The binder, a helical minibinder of 69 residues, covered a surface of the TfoX N-terminal domain-containing protein from Haemophilus sputorum where strands bearing aromatic and basic side chains meet neighbouring loops and a helix. Every structure and every effect on binding described here was predicted by computation, not measured.

Target sequence: MKSVNELKAPLSAIFTPLIGEFRIKTYFSYYGIFKDKIMLALYKDEQLYLRIAKTDLEEIKLLPNTLLLEDPNVGLATKSFYKIPSEFWESTNFAQWVKNIIHQIQSEQEAIL

Starting binder: HNEGLSPAEREARNRRNSKMYLRILRRLPEREREYFDRRMESLLLDDMSNEDALAILLKEAEEVERARQ

Folding the sequences together gives this model.
Amino acid sequence: MKSVNELKAPLSAIFTPLIGEFRIKTYFSYYGIFKDKIMLALYKDEQLYLRIAKTDLEEIKLLPNTLLLEDPNVGLATKSFYKIPSEFWESTNFAQWVKNIIHQIQSEQEAIL
Amino acid sequence: HNEGLSPAEREARNRRNSKMYLRILRRLPEREREYFDRRMESLLLDDMSNEDALAILLKEAEEVERARQ
């Protein structure tokens, strides 16, 4: 299993253009990708799982080769993470999905405060 | 985290931690589960181990359960 330092370069290629600085923390058997206080993605074994905003769920469910993460060993009771095939990681669709989940979570946090 | 553990021991620990987390969440009303998910993420951002974060969440879940009785 690669260390967090070994993952920084490949994950930065994906996320830095979209969100700037981010942090990587272990989340059970996965690596969590955090922008500020938002865990927006999980990474394990060269697979990327993106947290999907409510407004994007219909689109994601219709795409081939995207799959809801249903790993009982990761404790995701209230969140929708979907496996995103690597062919999407540099796409404008992926960029929009990332922006949408960040906006949704920021809006939810402001409503609670 | 993985210090002194074989690959098999690390996997067993991760499974045990995940089962414990799911048991904590199942004890809670559904509305509280989102709060605890965010709480877990926040603790990990403060460089807390998964095990230490789970101990805190268990204590907090027990407090929620007592308040409901």

At the outset, all three binder helices touched target F28, and binder D47 formed a salt bridge with target K25. Each variant was compared with the parent sequence, meaning the best design up to that point.

## Variant 1

In the binder changes R15->K/L22->F/E34->D, L22 had rested on target P72, R15 had grazed N73, and E34 had lacked a steady partner. With these applied, predicted binding stayed about flat, and the parent sequence was kept. F22 lay against target L76 instead, apparently trading one nonpolar contact for another.

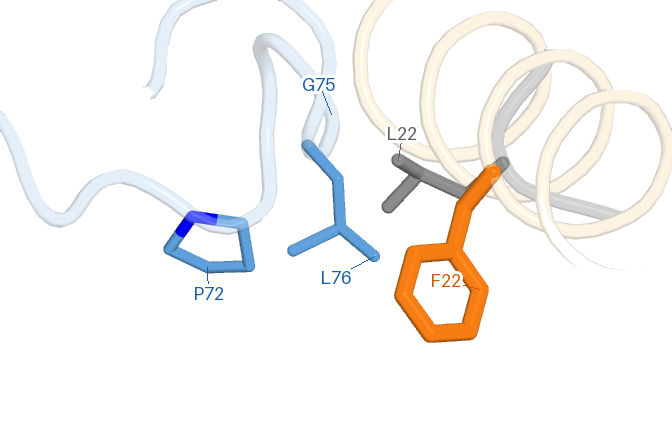
L22->F beside target P72, G75 and L76, with the old side chain gray, the new one orange and target residues blue. Each close-up shows one of several predicted models, with close polar atoms joined by dashes; the text goes by what most predictions agree on, which may be fewer bonds.

## Variant 2

Next, S18->A/M40->H was examined. S18, in the first helix, had hydrogen-bonded to the backbone of target N73, and M40, in the second, had touched target F28. Modelled binding was greatly enhanced, and both changes were adopted. A18 fitted against target F28, N73 and V74, while H40 met Y27 and F28. Closer packing probably outweighed the lost hydrogen bond, though neither change was tested alone.

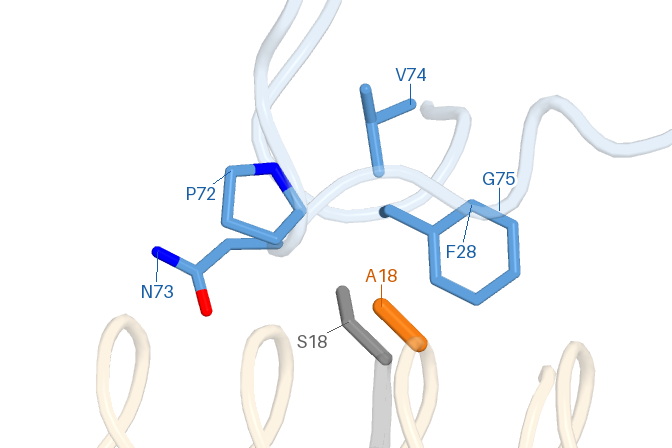
S18->A near target F28 and P72 to G75.

## Variant 3

A18->G/R38->F removed that alanine's methyl group and replaced an arginine lying on target Q109. The pair was expected to lower affinity and was dropped. F38 reached target I105, but G18 only brushed the alanine's former partners. Glycine may have cost both packing and helix stability.

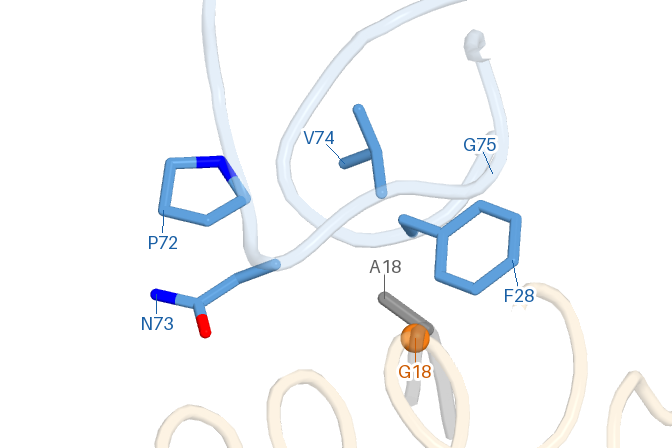
A18->G near target F28, N73 and V74.

## Variant 4

Before K19->R/D37->I/R38->Y, binder D37 had made a hydrogen bond to target T78 and a salt bridge to K79. R38 had touched target Q109, and K19 nothing consistently. Predicted binding went up, and all three entered the parent sequence. I37 settled on target A77, Y38 hydrogen-bonded to target E108, and the first helix gained contacts with target L76. The added nonpolar packing plausibly repaid the lost polar bonds.

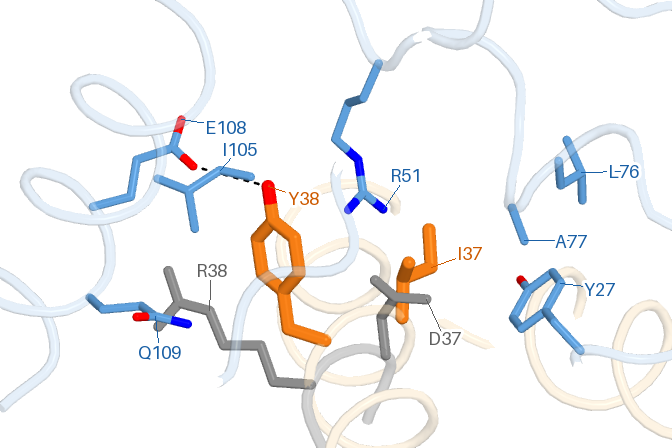
D37->I/R38->Y with target A77, I105, E108 and Q109.

## Variant 5

L22->E/S42->M replaced a leucine lying along target N73, V74 and L76 and a serine with no lasting contact. Computed binding was enhanced, and both were carried forward. E22 hydrogen-bonded to the backbone of target G75 and L76, and M42 met target K37. A carboxylate suits exposed backbone amides, which may explain part of the gain.

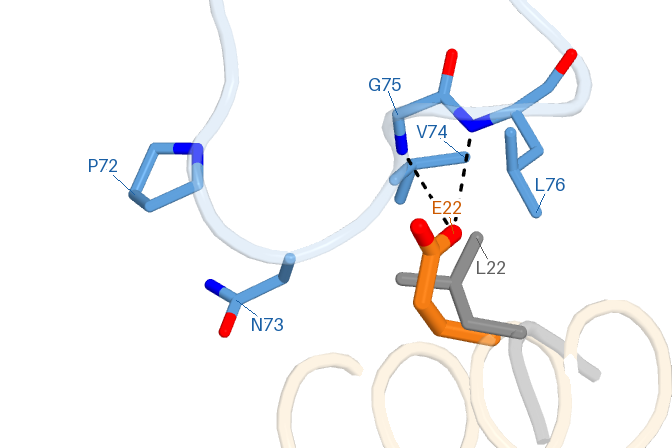
L22->E beside the target loop from P72 to L76.

## Variant 6

E34->L/Y35->R/Y38->F altered the binder's second helix, where E34 and Y35 had no steady partners and Y38 by now only skimmed target K37 and Q109. The changes were expected to raise affinity and were retained. L34 contacted target E108 and I112, R35 target I112, and F38 target I105, E108 and Q109. Together they seemed to extend packing along the target helix.

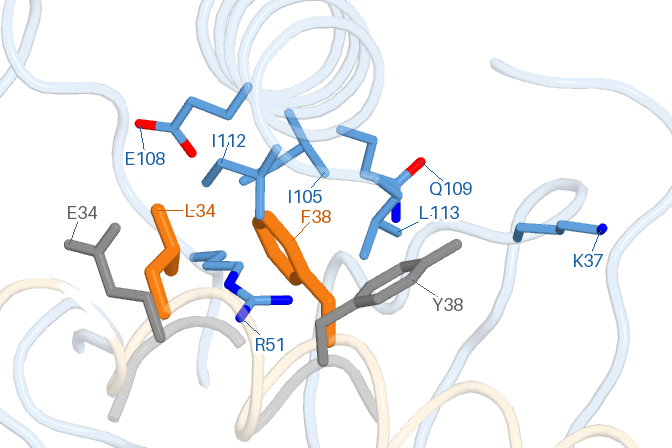
Y38->F/E34->L facing target I105, E108, Q109 and I112.

## Variant 7

In A18->V/L25->R/N50->D, the alanine had touched target F28 and N73, the leucine L76 and A77, and the asparagine F28. Predicted binding fell sharply, and the variant was discarded. R25 had no steady contact, whereas V18 touched more of the target loop and D50 bonded to the backbone of target F28. Losing the leucine's packing, or crowding by valine, could have been responsible.

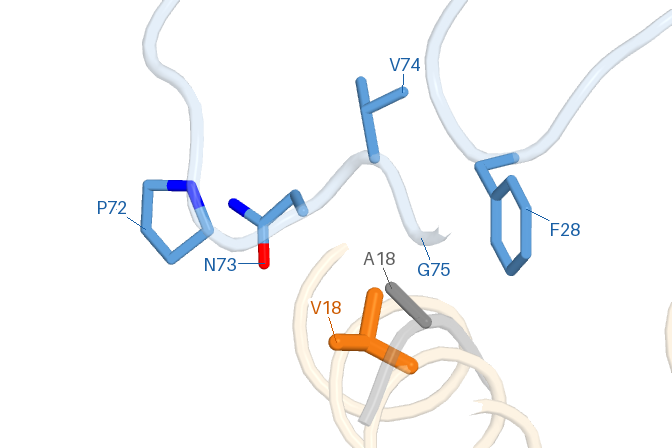
A18->V among target F28, P72, N73 and V74.

## Variant 8

L34->F/L54->V exchanged one leucine seated on target E108 and I112 and another scarcely reaching F28. Modelled binding was greatly diminished, so the parent sequence stood. V54 met target F28, but F34 only grazed target I112, and binder N14 and N17 lost their hold on F28. The rigid ring perhaps fitted the target helix less well than leucine.

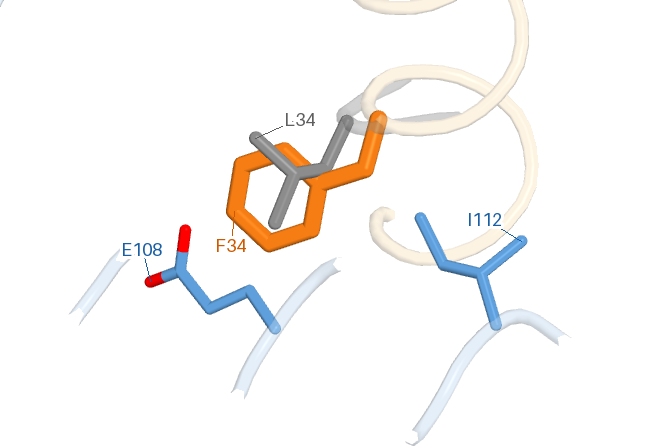
L34->F opposite target E108 and I112.

## Variant 9

E22->F/R26->F/H40->Y replaced the glutamate bonded to the target loop, an arginine on target L76, and the histidine on target Y27 and F28. It was expected to lower affinity markedly and was not kept. Y40 preserved the histidine's contacts, but F26 lost steady contact and F22 touched target L76 without hydrogen bonds. Weaker attachment to the loop was the likely cause.

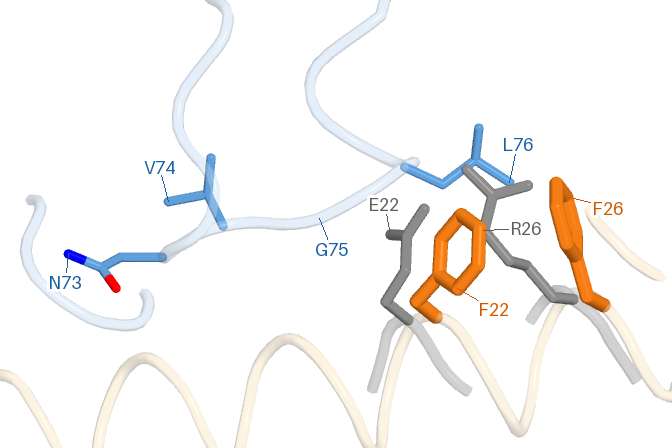
E22->F/R26->F near target N73 to L76.

## Variant 10

Before A18->L/E22->Y/F38->Y, the alanine had sat on target F28 and N73, the glutamate had bonded to G75 and L76, and the phenylalanine had lain on the target helix. Computed binding went far down, and the changes were set aside. L18 kept the same neighbours and Y38 bonded to target E108, but Y22 packed without the backbone bonds. That loss, or the bulk of L18, probably mattered most.

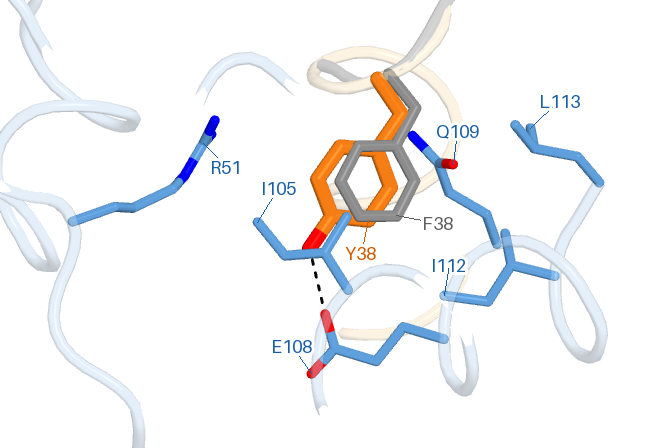
F38->Y with target I105, E108 and Q109.

## Variant 11

N17->F/I37->M involved binder residues resting on target F28 and A77, respectively. Predicted binding was strongly diminished, and neither change was retained. M37 still reached target A77, while F17 found no steady partner. The lost contact with target F28 may have contributed, although the methionine could not be excluded.

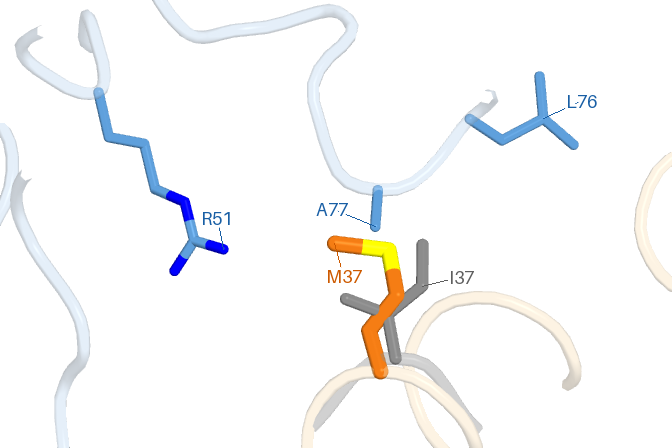
I37->M near target R51, L76 and A77.

## Variant 12

In R15->Y/E41->R/L45->F, R15 had grazed target N73, E41 had touched target F34 and M39 and paired with R51, and L45 had lain among target R23, K25, F34 and K37. Affinity was expected to drop steeply, and the variant was abandoned. The binder could not be placed reliably, leaving its contacts unknown. Repulsion between R41 and target R51 was one plausible cause.

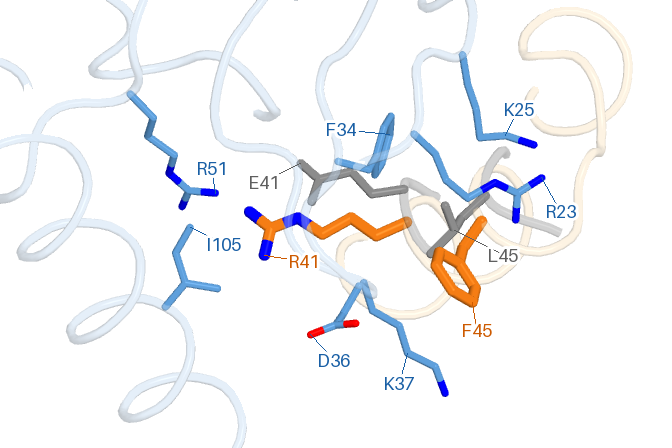
L45->F/E41->R with target R23, K25, F34, K37 and R51.

## Variant 13

E22->W/R26->M changed two binder residues touching target L76, the glutamate also bonding to the loop backbone. Once they were applied, modelled binding fell substantially, and the parent sequence remained. M26 stayed on target L76, and W22 spread over target F28, V74, G75 and A77, while binder N14 and N17 lost F28. The broader packing apparently could not replace the lost bonds and contacts.

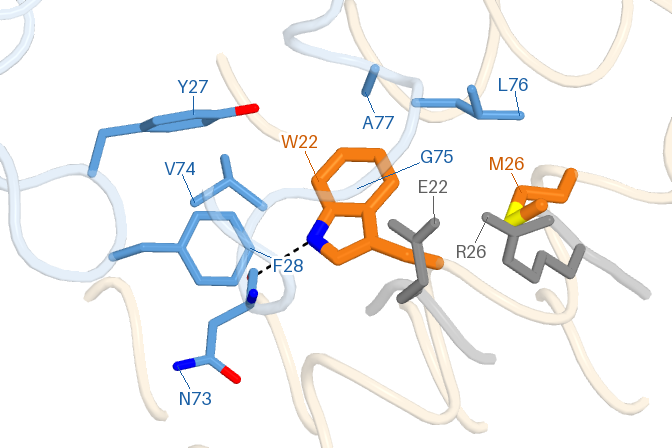
E22->W/R26->M beside target F28 and N73 to A77.

## Variant 14

L25->G/R26->Y/R35->K was examined next. The leucine had covered target L76 and A77, and the arginines had touched L76 and I112, respectively. Computed binding was much diminished, and the changes were rejected. K35 held target I112, but G25 hardly reached target L76 and Y26 made no lasting contact. Uncovering the loop's nonpolar side chains probably contributed.

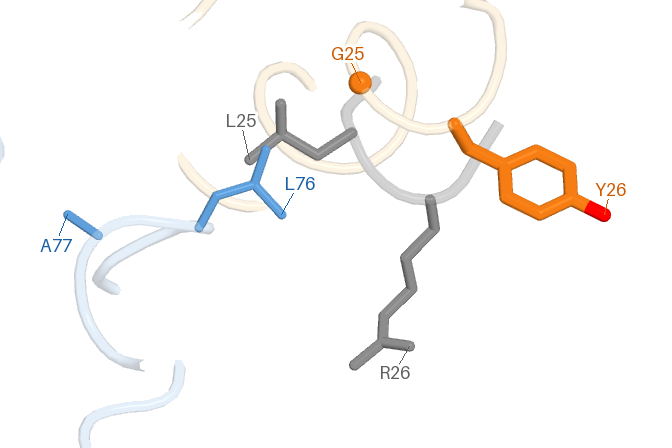
L25->G/R26->Y near target L76 and A77.

## Variant 15

E22->R/F38->Y/N50->K replaced residues on the target's G75 and L76, its helix and its F28, respectively. It was expected to leave affinity roughly intact and was not adopted. R22 hydrogen-bonded to the backbone of target P72 and N73, Y38 to target E108, and K50 to target T26. This suggested that either charge could serve at binder position 22 if it engaged the loop backbone.

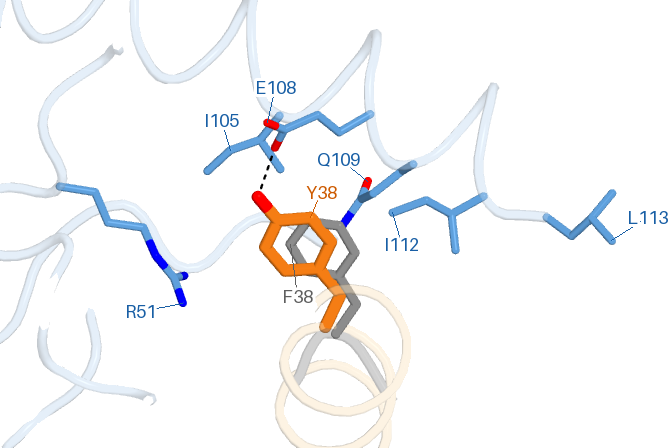
F38->Y against target I105, E108, Q109 and I112.

## Variant 16

Before R15->M/L45->A, the arginine had brushed target N73 and the leucine had contacted R23, K25, F34 and K37. Predicted binding stayed about level, leaving the parent sequence in place. A45 still touched target F34 and K37, while binder D46 and D47 gained salt bridges to target K37 and R23, possibly offsetting the smaller side chain.

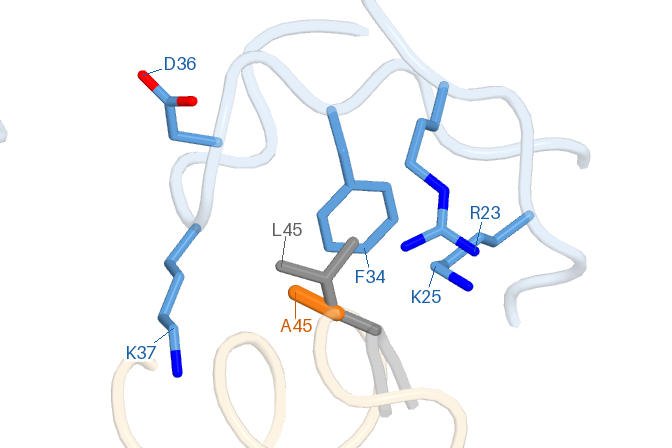
L45->A among target R23, K25, F34 and K37.

## The resulting design

The best design was variant 6, predicted to bind far better than the start. It carried S18->A/K19->R/L22->E/E34->L/Y35->R/D37->I/R38->F/M40->H/S42->M.

Final binder: HNEGLSPAEREARNRRNARMYERILRRLPERERLRFIFRHEMLLLDDMSNEDALAILLKEAEEVERARQ

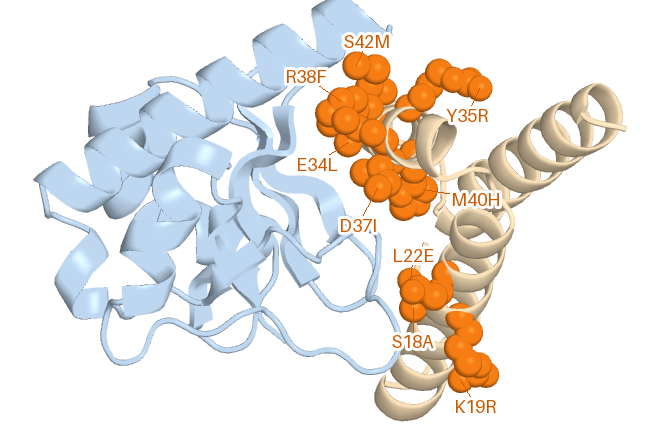
The final complex, with the target pale blue, the binder pale orange and side chains that differ from the start as orange spheres.

Because changes always came in groups, the preferences at single positions remained inferences. Around target F28, the predictions favoured a small alanine at binder position 18, accompanied by N14, N17, Y21 and H40. Along the target loop from P72 to A77, they favoured a side chain at binder position 22 that bonded to the backbone, glutamate or possibly arginine, supported by L25, R26 and I37. Against the target helix, they favoured leucine at binder position 34 and an aromatic ring at 38. On the strands, the best design kept acidic E41 and D47 opposite target R51 and K25, while binder position 45 appeared to tolerate alanine.

The predictions disfavoured variants with glycine, valine or leucine at binder position 18, an aromatic ring in place of E22, or the loss of L25. Variants with aromatics at 17, 26 or 34 also fared poorly, as did the one that reversed the charge at 41.